# Side-chain substitutions in a minibinder against a bAvd-like domain-containing protein

An aspartate sits among the hydrophobic and charged side chains of a helical surface on the target, a bAvd-like domain-containing protein from Pseudomonadota. All structures and binding effects described here are computed, and experiments might show otherwise.

Target sequence: MALSTNLPIYKDTYDLTLLVKRLVSNFRRSFRSHGVKLDEECLELALLIYRANVAHDKRPHLNQLLERLQVVNILLRQSHDLQLISRAQYAQAIKLTGEIGKQATGWRNASPAA

Starting binder, 76 residues: HESFEEASERRHLRAAKRLAREALRKLKDSGGNLSPDERKEFRGAAQFAAAFVFGLDPSGLTFEERKRILEEVMAR

Co-folded model of the target and the binder:
């Protein structure tokens, strides 16, 4: 819980961004743009957590977070199918996105409905 | 010739600068007397920068530490 001043989701998202950065650093050159997209989508998750944290109406940002999280899941699956990451690396990454998704859903359920 | 890692760090820094610029502007415009919403924004910007630019634990930061982090973001 060293990074979780507001929410555990922040720690899991930070851990995901570090993992993805290490994975993408090893992608073969022909998949550089795919790796950049994956890295950029992970940064967007962090920004959406920031927006949800500071907003009065959190639900739109949490909905967007869950949507972009599915884009990350797709890019991770593609990374595995293209043999850019191992099954173990894929499992590690999907464990993190799964925890982020659970926490975002719980946070949304705890937020006032429009 | 920029590596993937350098480009990624630059993107994180650019995002952190956008948040920091707005937070510091509001601090200046308020004469140091931020509203509750502005204090939340200031804290959030500093937490983001601490975590994703500097690799620091954002928990337990004082106001002065947050200000220093945001100023360092702008100086980079």
């Amino acid at each position: 819980m060293a990074l979780s001043t507001n929410l555990p989701i922040y720690k899991d998202t930070y851990d995901l961004t570090l993992l993805v950065k290490r994975l993408v650093s090893n992608f073969r050159r022909s998949f550089r743009s795919h790796g950049v997209k994956l890295d950029e989508e992970c940064l967007e998750l962090a920004l959406l957590i920031y927006r949800a944290n500071v907003a009065h109406d959190k639900r739109p940002h949490l909905n967007q977070l869950l949507e972009r999280l599915q884009v990350v899941n797709i890019l991770l699956r593609q990374s595995h199918d293209l043999q850019l990451i191992s099954r173990a690396q894929y499992a590690q990454a999907i464990k993190l996105t799964g925890e982020i998704g659970k926490q975002a859903t719980g946070w949304r359920n705890a937020s006032p409905a429009a | 010739h920029e590596s993937f890692e350098e480009a990624s760090e630059r993107r994180h820094l650019r995002a952190a600068k956008r948040l920091a610029r707005e937070a510091l502007r509001k601090l200046k415009d308020s004469g140091g007397n931020l509203s509750p919403d502005e204090r939340k924004e200031f804290r959030g910007a500093a937490q983001f920068a601490a975590a994703f630019v500097f690799g620091l634990d954002p928990s337990g930061l004082t106001f002065e530490e947050r200000k220093r982090i945001l100023e360092e973001v702008m100086a980079r």

This aspartate, Asp39, meets Phe4, Ser8 and Arg11 of binder helix 1. From helix 2, Phe48 and Phe52 lie against target Tyr10 and Ala46. Each mutant alters the current lead, initially the starting binder.

## 1. Positions 45 and 57

With glutamate in place of Ala45 and tyrosine in place of Asp57, the binder shows a large predicted loss of affinity. Ala45, in helix 2, grazes target Tyr50, while loop residue Asp57 has no stable partner. The mutant has no reliable binding pose, and neither substitution can be blamed individually.

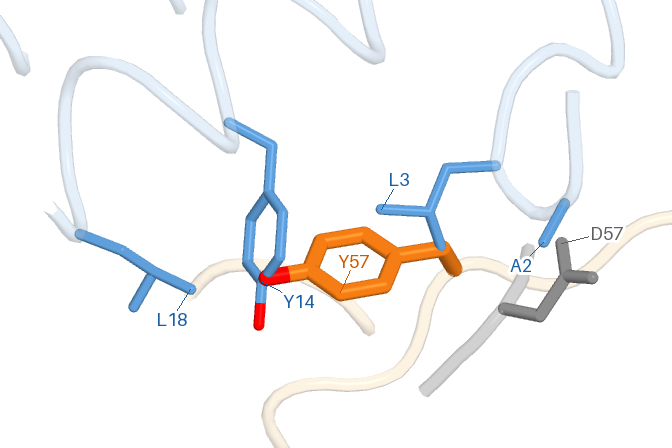
Tyrosine (orange) in place of Asp57 (gray), overlaid on the earlier pose, with target Ala2, Leu3, Tyr14 and Leu18 in blue. These views use one predicted model apiece and draw its polar contacts as dashes; the text counts only contacts that most of the models share.

## 2. Position 47

Leucine in place of Gln47 gives a binder predicted to be far looser than the current lead. This helix 2 glutamine only brushes target Thr5 and Tyr10, so its contacts do not explain why the mutant lacks a dependable pose.

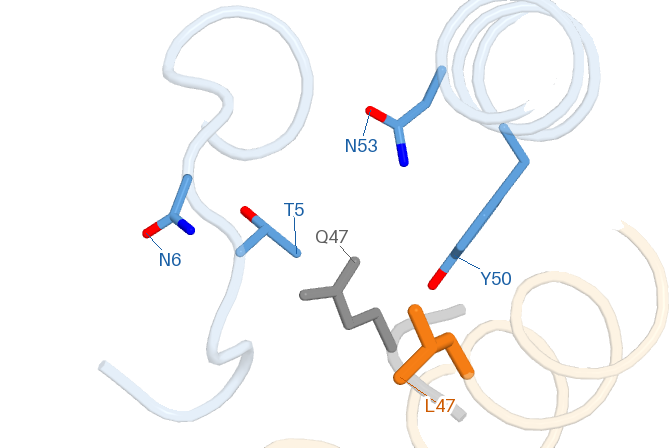
Leucine in place of Gln47, with target Thr5, Asn6, Tyr50 and Asn53.

## 3. Position 48

Tyrosine in place of Phe48 sends predicted binding sharply downward. The phenylalanine rests against target Leu43, Ala46 and Leu47 and shares a backbone hydrogen bond with Tyr10. The mutant cannot be placed reliably, perhaps because this nonpolar patch poorly accommodates an added hydroxyl.

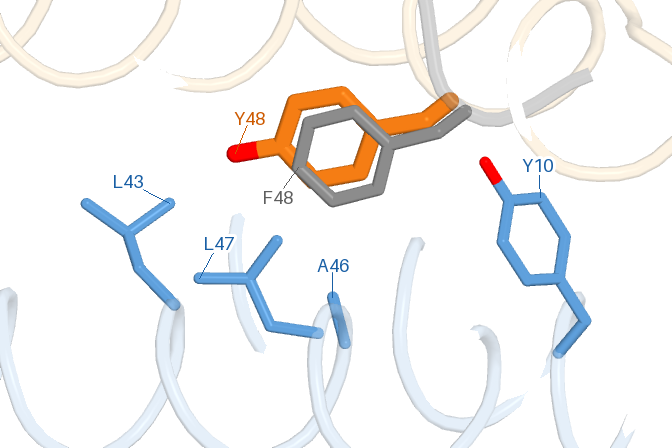
Tyrosine in place of Phe48, with target Tyr10, Leu43, Ala46 and Leu47.

## 4. Position 47

Serine in place of Gln47 greatly weakens modelled binding. Serine makes no lasting contact, and binder Phe52 leaves target Tyr10, although binder Glu2 gains a backbone hydrogen bond with target Arg32. Since leucine also fares badly, the position may need both length and polarity.

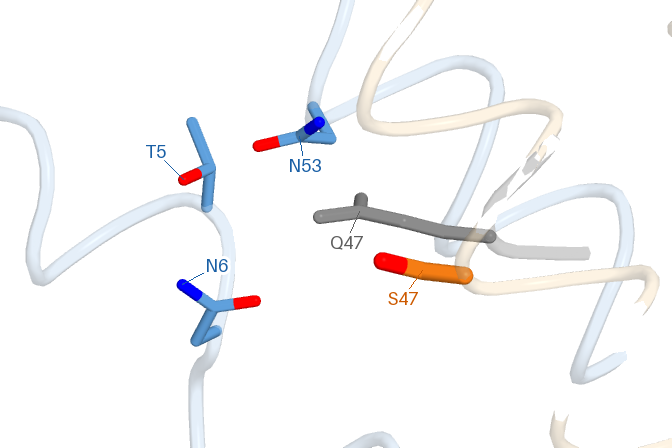
Serine in place of Gln47, with target Thr5, Asn6 and Asn53.

## 5. Position 7

Glutamate in place of Ala7 is predicted to improve binding. Where alanine has no consistent partner, glutamate reaches from helix 1 to form a salt bridge with target Arg32. Binder Glu2 gains a backbone hydrogen bond with the same arginine, while binder Lys40 leaves target Val54. The new charge pair plausibly outweighs that loss, and this mutant becomes the current lead.

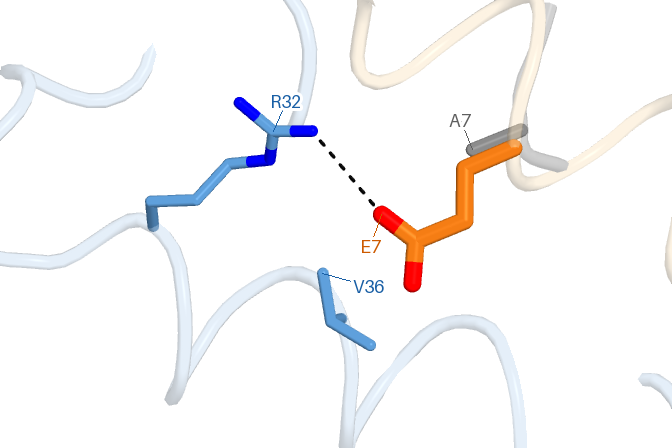
Glutamate in place of Ala7, with target Arg32 and Val36.

## 6. Position 11

With alanine in place of Arg11, binding is expected to be much weaker than the current lead's. Arginine forms a salt bridge with target Asp39 and lies against Glu40. A methyl group offers this acidic patch neither charge nor reach, which may be why no clear pose emerges.

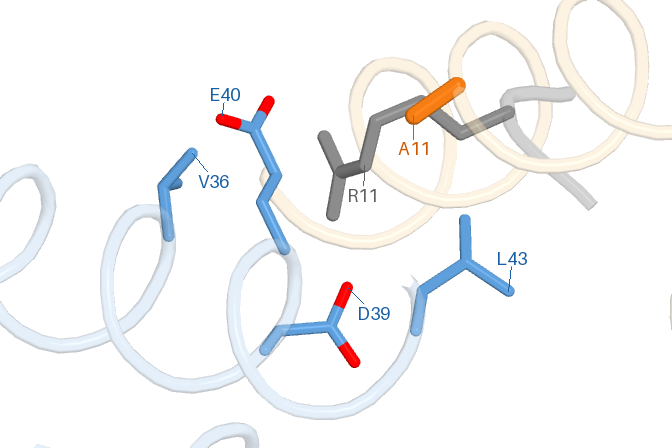
Alanine in place of Arg11, with target Val36, Asp39, Glu40 and Leu43.

## 7. Positions 15 and 48

Methionine in place of Ala15 and valine in place of Phe48 bring a large loss in computed affinity. Both original residues touch target Leu47, and the mutant's placement is uncertain. Methionine may crowd the interface, or valine may underfill it; the effects cannot be separated.

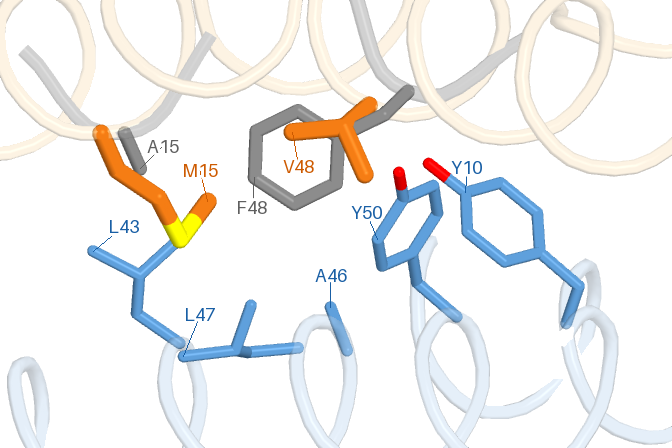
Valine in place of Phe48 and methionine in place of Ala15, with target Tyr10, Leu43, Ala46, Leu47 and Tyr50.

## 8. Positions 3 and 59

Glutamate in place of Ser3 and threonine in place of Ser59 give a binder predicted to be tighter than the current lead. Both lie in loops. Position 3 still only skims target Arg32, whereas Thr59 newly meets target Leu7, plausibly through its extra methyl.

Elsewhere, binder His1 hydrogen-bonds to the backbone of target Ser25, and binder Glu5 and Ser8 settle against target Lys21. Binder Glu2 and Ser8 lose their hydrogen bonds with target Arg32 and Lys21, respectively, and binder Phe48 leaves target Leu43. Neither substitution earns sole credit, and both are carried forward.

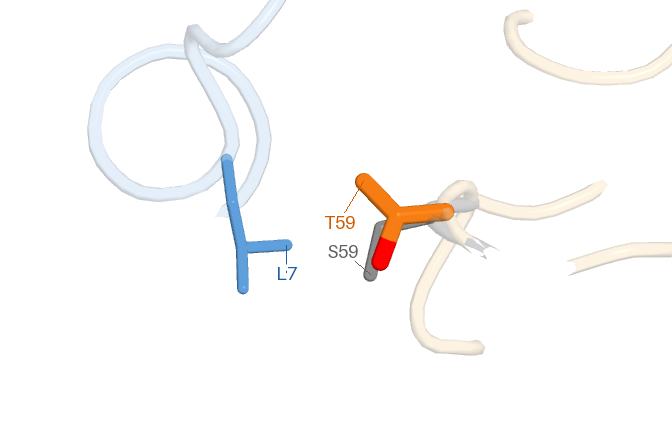
Threonine in place of Ser59 beside target Leu7, with the previous binder overlaid on the new pose.

## 9. Position 8

Arginine in place of Ser8 moves predicted binding steeply downward. Serine touches target Lys21 and hydrogen-bonds to Asp39. The mutant has no well-defined pose, suggesting that arginine is too bulky here or is repelled by the lysine.

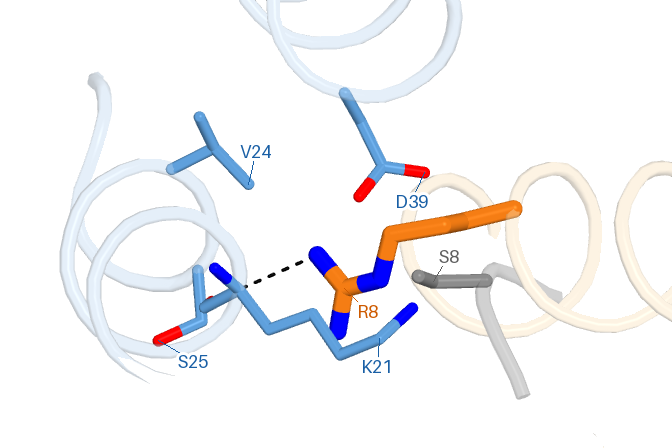
Arginine in place of Ser8, with target Lys21, Val24, Ser25 and Asp39.

## 10. Positions 1 and 56

Glutamine in place of His1 and isoleucine in place of Leu56 greatly weaken computed binding. The terminal glutamine still touches target Ser25 but lacks histidine's hydrogen bond to that backbone and its contact with Asn26. Loop position 56 has no regular partner either way. Binder Phe48 also loses target Tyr50, and binder Ala51 and Pro58 lose target Tyr10, so the damage may be partly indirect.

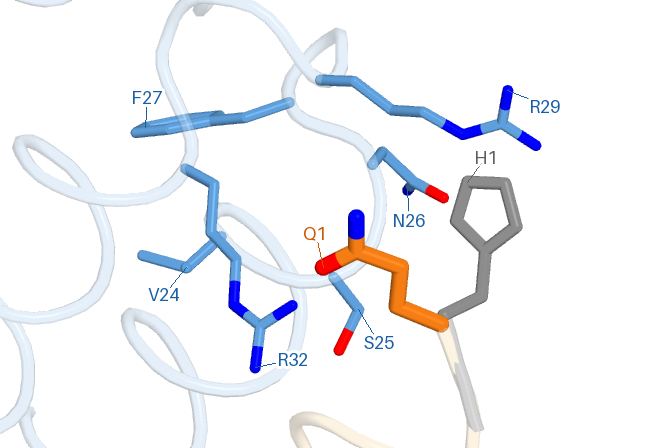
Glutamine in place of His1, with target Val24, Ser25, Asn26, Phe27, Arg29 and Arg32.

## 11. Position 41

Leucine in place of Glu41 is predicted to impair binding severely. This helix 2 glutamate has only marginal contact with target Tyr50 and Val54, which leaves the mutant's lack of a reliable pose unexplained.

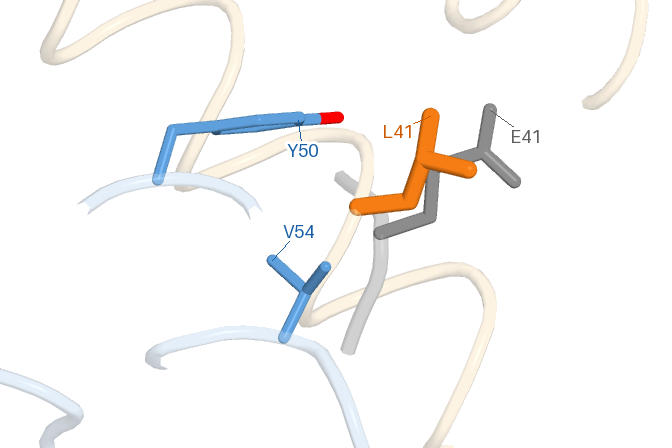
Leucine in place of Glu41, with target Tyr50 and Val54.

## 12. Positions 15 and 52

With isoleucine in place of Ala15 and methionine in place of Phe52, much weaker binding is expected. Ala15 fits against target Leu43 and Leu47, and Phe52 against target Tyr10, Thr13, Tyr14 and Ala46. No dependable pose remains; added bulk at 15, loss of the ring at 52, or both could be responsible.

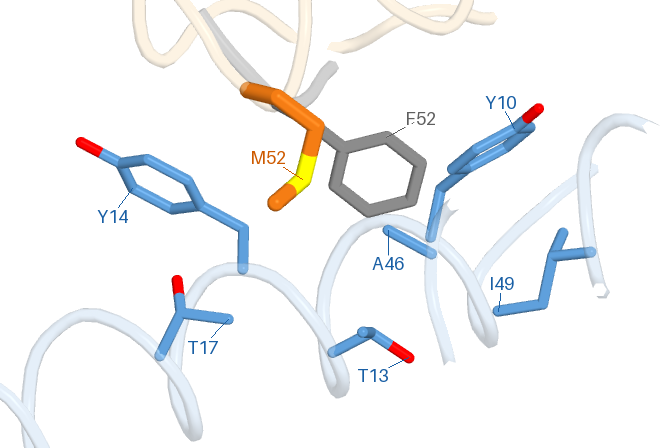
Methionine in place of Phe52, with target Tyr10, Thr13, Tyr14 and Ala46.

## 13. Positions 18 and 43

With lysine in place of Arg18 and threonine in place of Arg43, predicted affinity falls far below the current lead's. The arginines lightly touch target Leu47 and Asn53, respectively, and neither replacement holds a contact. Binder Gln47 gains a hydrogen bond to target Thr5, but binder Phe48 and Ala51 part from target Tyr50 and Tyr10, possibly the costlier change.

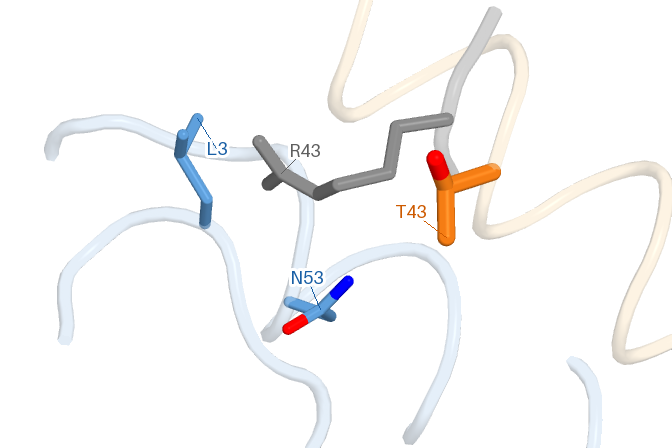
Threonine in place of Arg43, with target Leu3 and Asn53.

## 14. Positions 3 and 22

Serine in place of Glu3 and arginine in place of Glu22 yield a binder modelled as tighter than the current lead. Restoring serine removes a glancing contact with target Arg32, and binder His1 loses its hydrogen bond to target Ser25. Unlike the shorter glutamate, Arg22 reaches from helix 1 to hydrogen-bond with target Tyr50. That bond is a plausible contributor, though not tested alone, and both substitutions are retained.

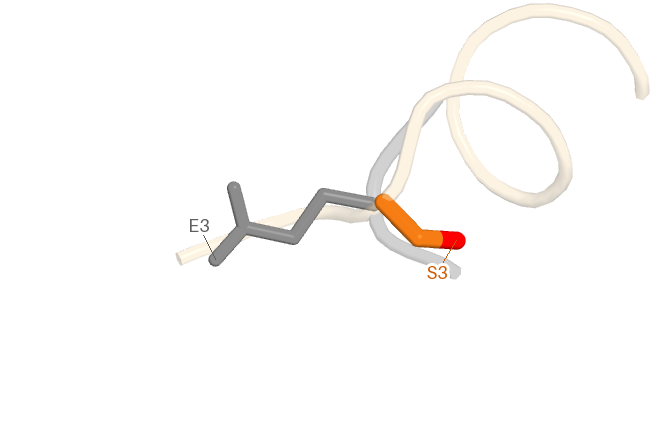
Serine in place of Glu3, with no target residue near enough to draw.

## 15. Positions 11 and 19

Serine in place of Arg11 and isoleucine in place of Leu19 push computed binding far downward. Position 19 keeps its contact with target Tyr50, but Ser11 merely brushes target Leu43, and the salt bridge to Asp39 is gone. Among other shifts, binder Phe4 and Phe52 lose target Lys21 and Tyr10, respectively. Mutant 6 suggests that losing the arginine could suffice.

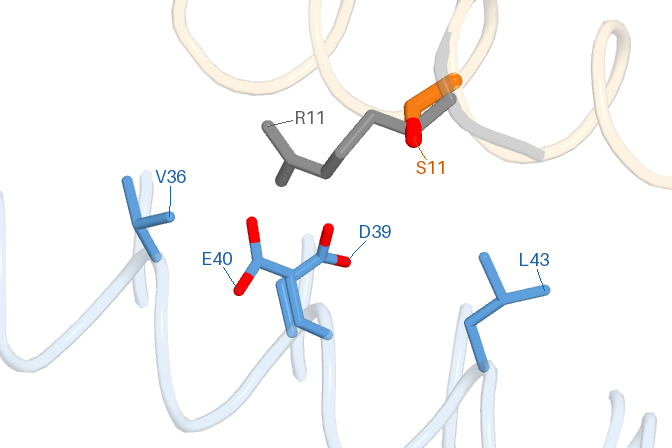
Serine in place of Arg11, with target Val36, Asp39, Glu40 and Leu43.

## 16. Position 12

Tryptophan in place of His12 strengthens predicted binding. It keeps histidine's contacts with target Thr17 and Leu43, extends to Lys21, Cys42 and Ala46, and hydrogen-bonds to Asp39. The larger ring appears to fill space between the target helices while still offering a donor. Binder Glu2 and Ser8 regain their hydrogen bonds with target Arg32 and Lys21, although binder Phe48 leaves target Tyr50. This mutant becomes the current lead.

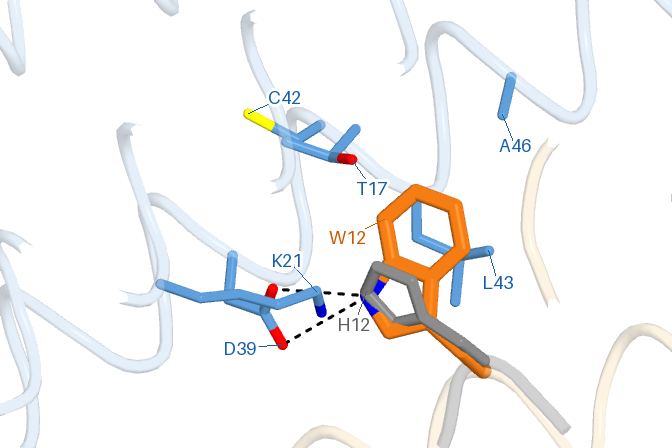
Tryptophan in place of His12, with target Thr17, Lys21, Asp39, Cys42, Leu43 and Ala46.

## 17. Position 4

Methionine in place of Phe4 makes essentially no difference to predicted binding. It retains target Val24, Arg32 and Val36, and exchanges Lys21 and Asp39 for Ser25 and Gly35. A flexible hydrophobic chain seems to serve about as well as the ring, and the current lead keeps phenylalanine.

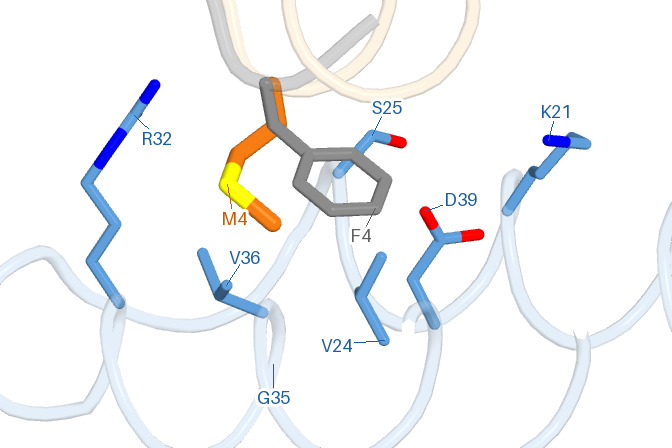
Methionine in place of Phe4, with target Val24, Ser25, Arg32, Gly35 and Val36.

## The resulting design

The best design carries glutamate in place of Ala7, tryptophan in place of His12, arginine in place of Glu22 and threonine in place of Ser59. It is predicted to bind far better than the starting binder, with a confidently modelled interface.

Final binder: HESFEEESERRWLRAAKRLARRALRKLKDSGGNLSPDERKEFRGAAQFAAAFVFGLDPTGLTFEERKRILEEVMAR

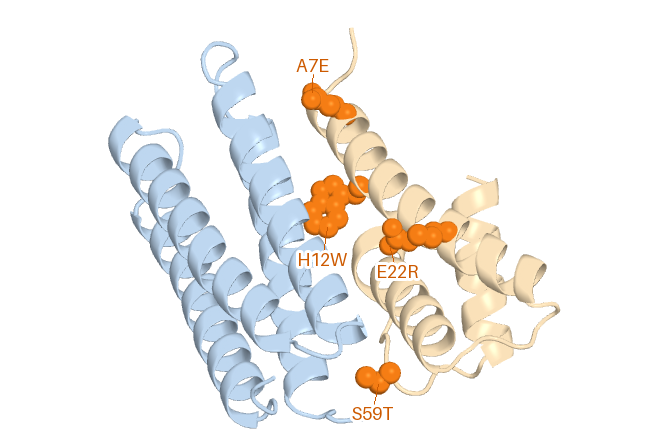
The final complex, with the target pale blue, the binder pale orange and side chains that differ from the start as orange spheres.

## What this target wants from a binder

The predictions favor a helix 1 that surrounds target Asp39 with a small polar residue at 8, arginine at 11 and a large aromatic donor at 12. They also favor glutamate at 7 opposite target Arg32, and accept phenylalanine or methionine at 4. On helix 2, Phe48 and Phe52 cover the surface around target Ala46. Support for binder Phe52, a small Ala15, Arg22 beside target Tyr50 and Thr59 beside target Leu7 is less direct, resting on paired substitutions.

The predictions disfavor arginine at binder position 8, a short side chain at 11 and a ring hydroxyl at 48. They also argue for keeping polar Glu41 and Gln47, the latter hydrogen-bonding to target Asn53 in the final complex: sparse contacts do not mean that a residue can be replaced freely.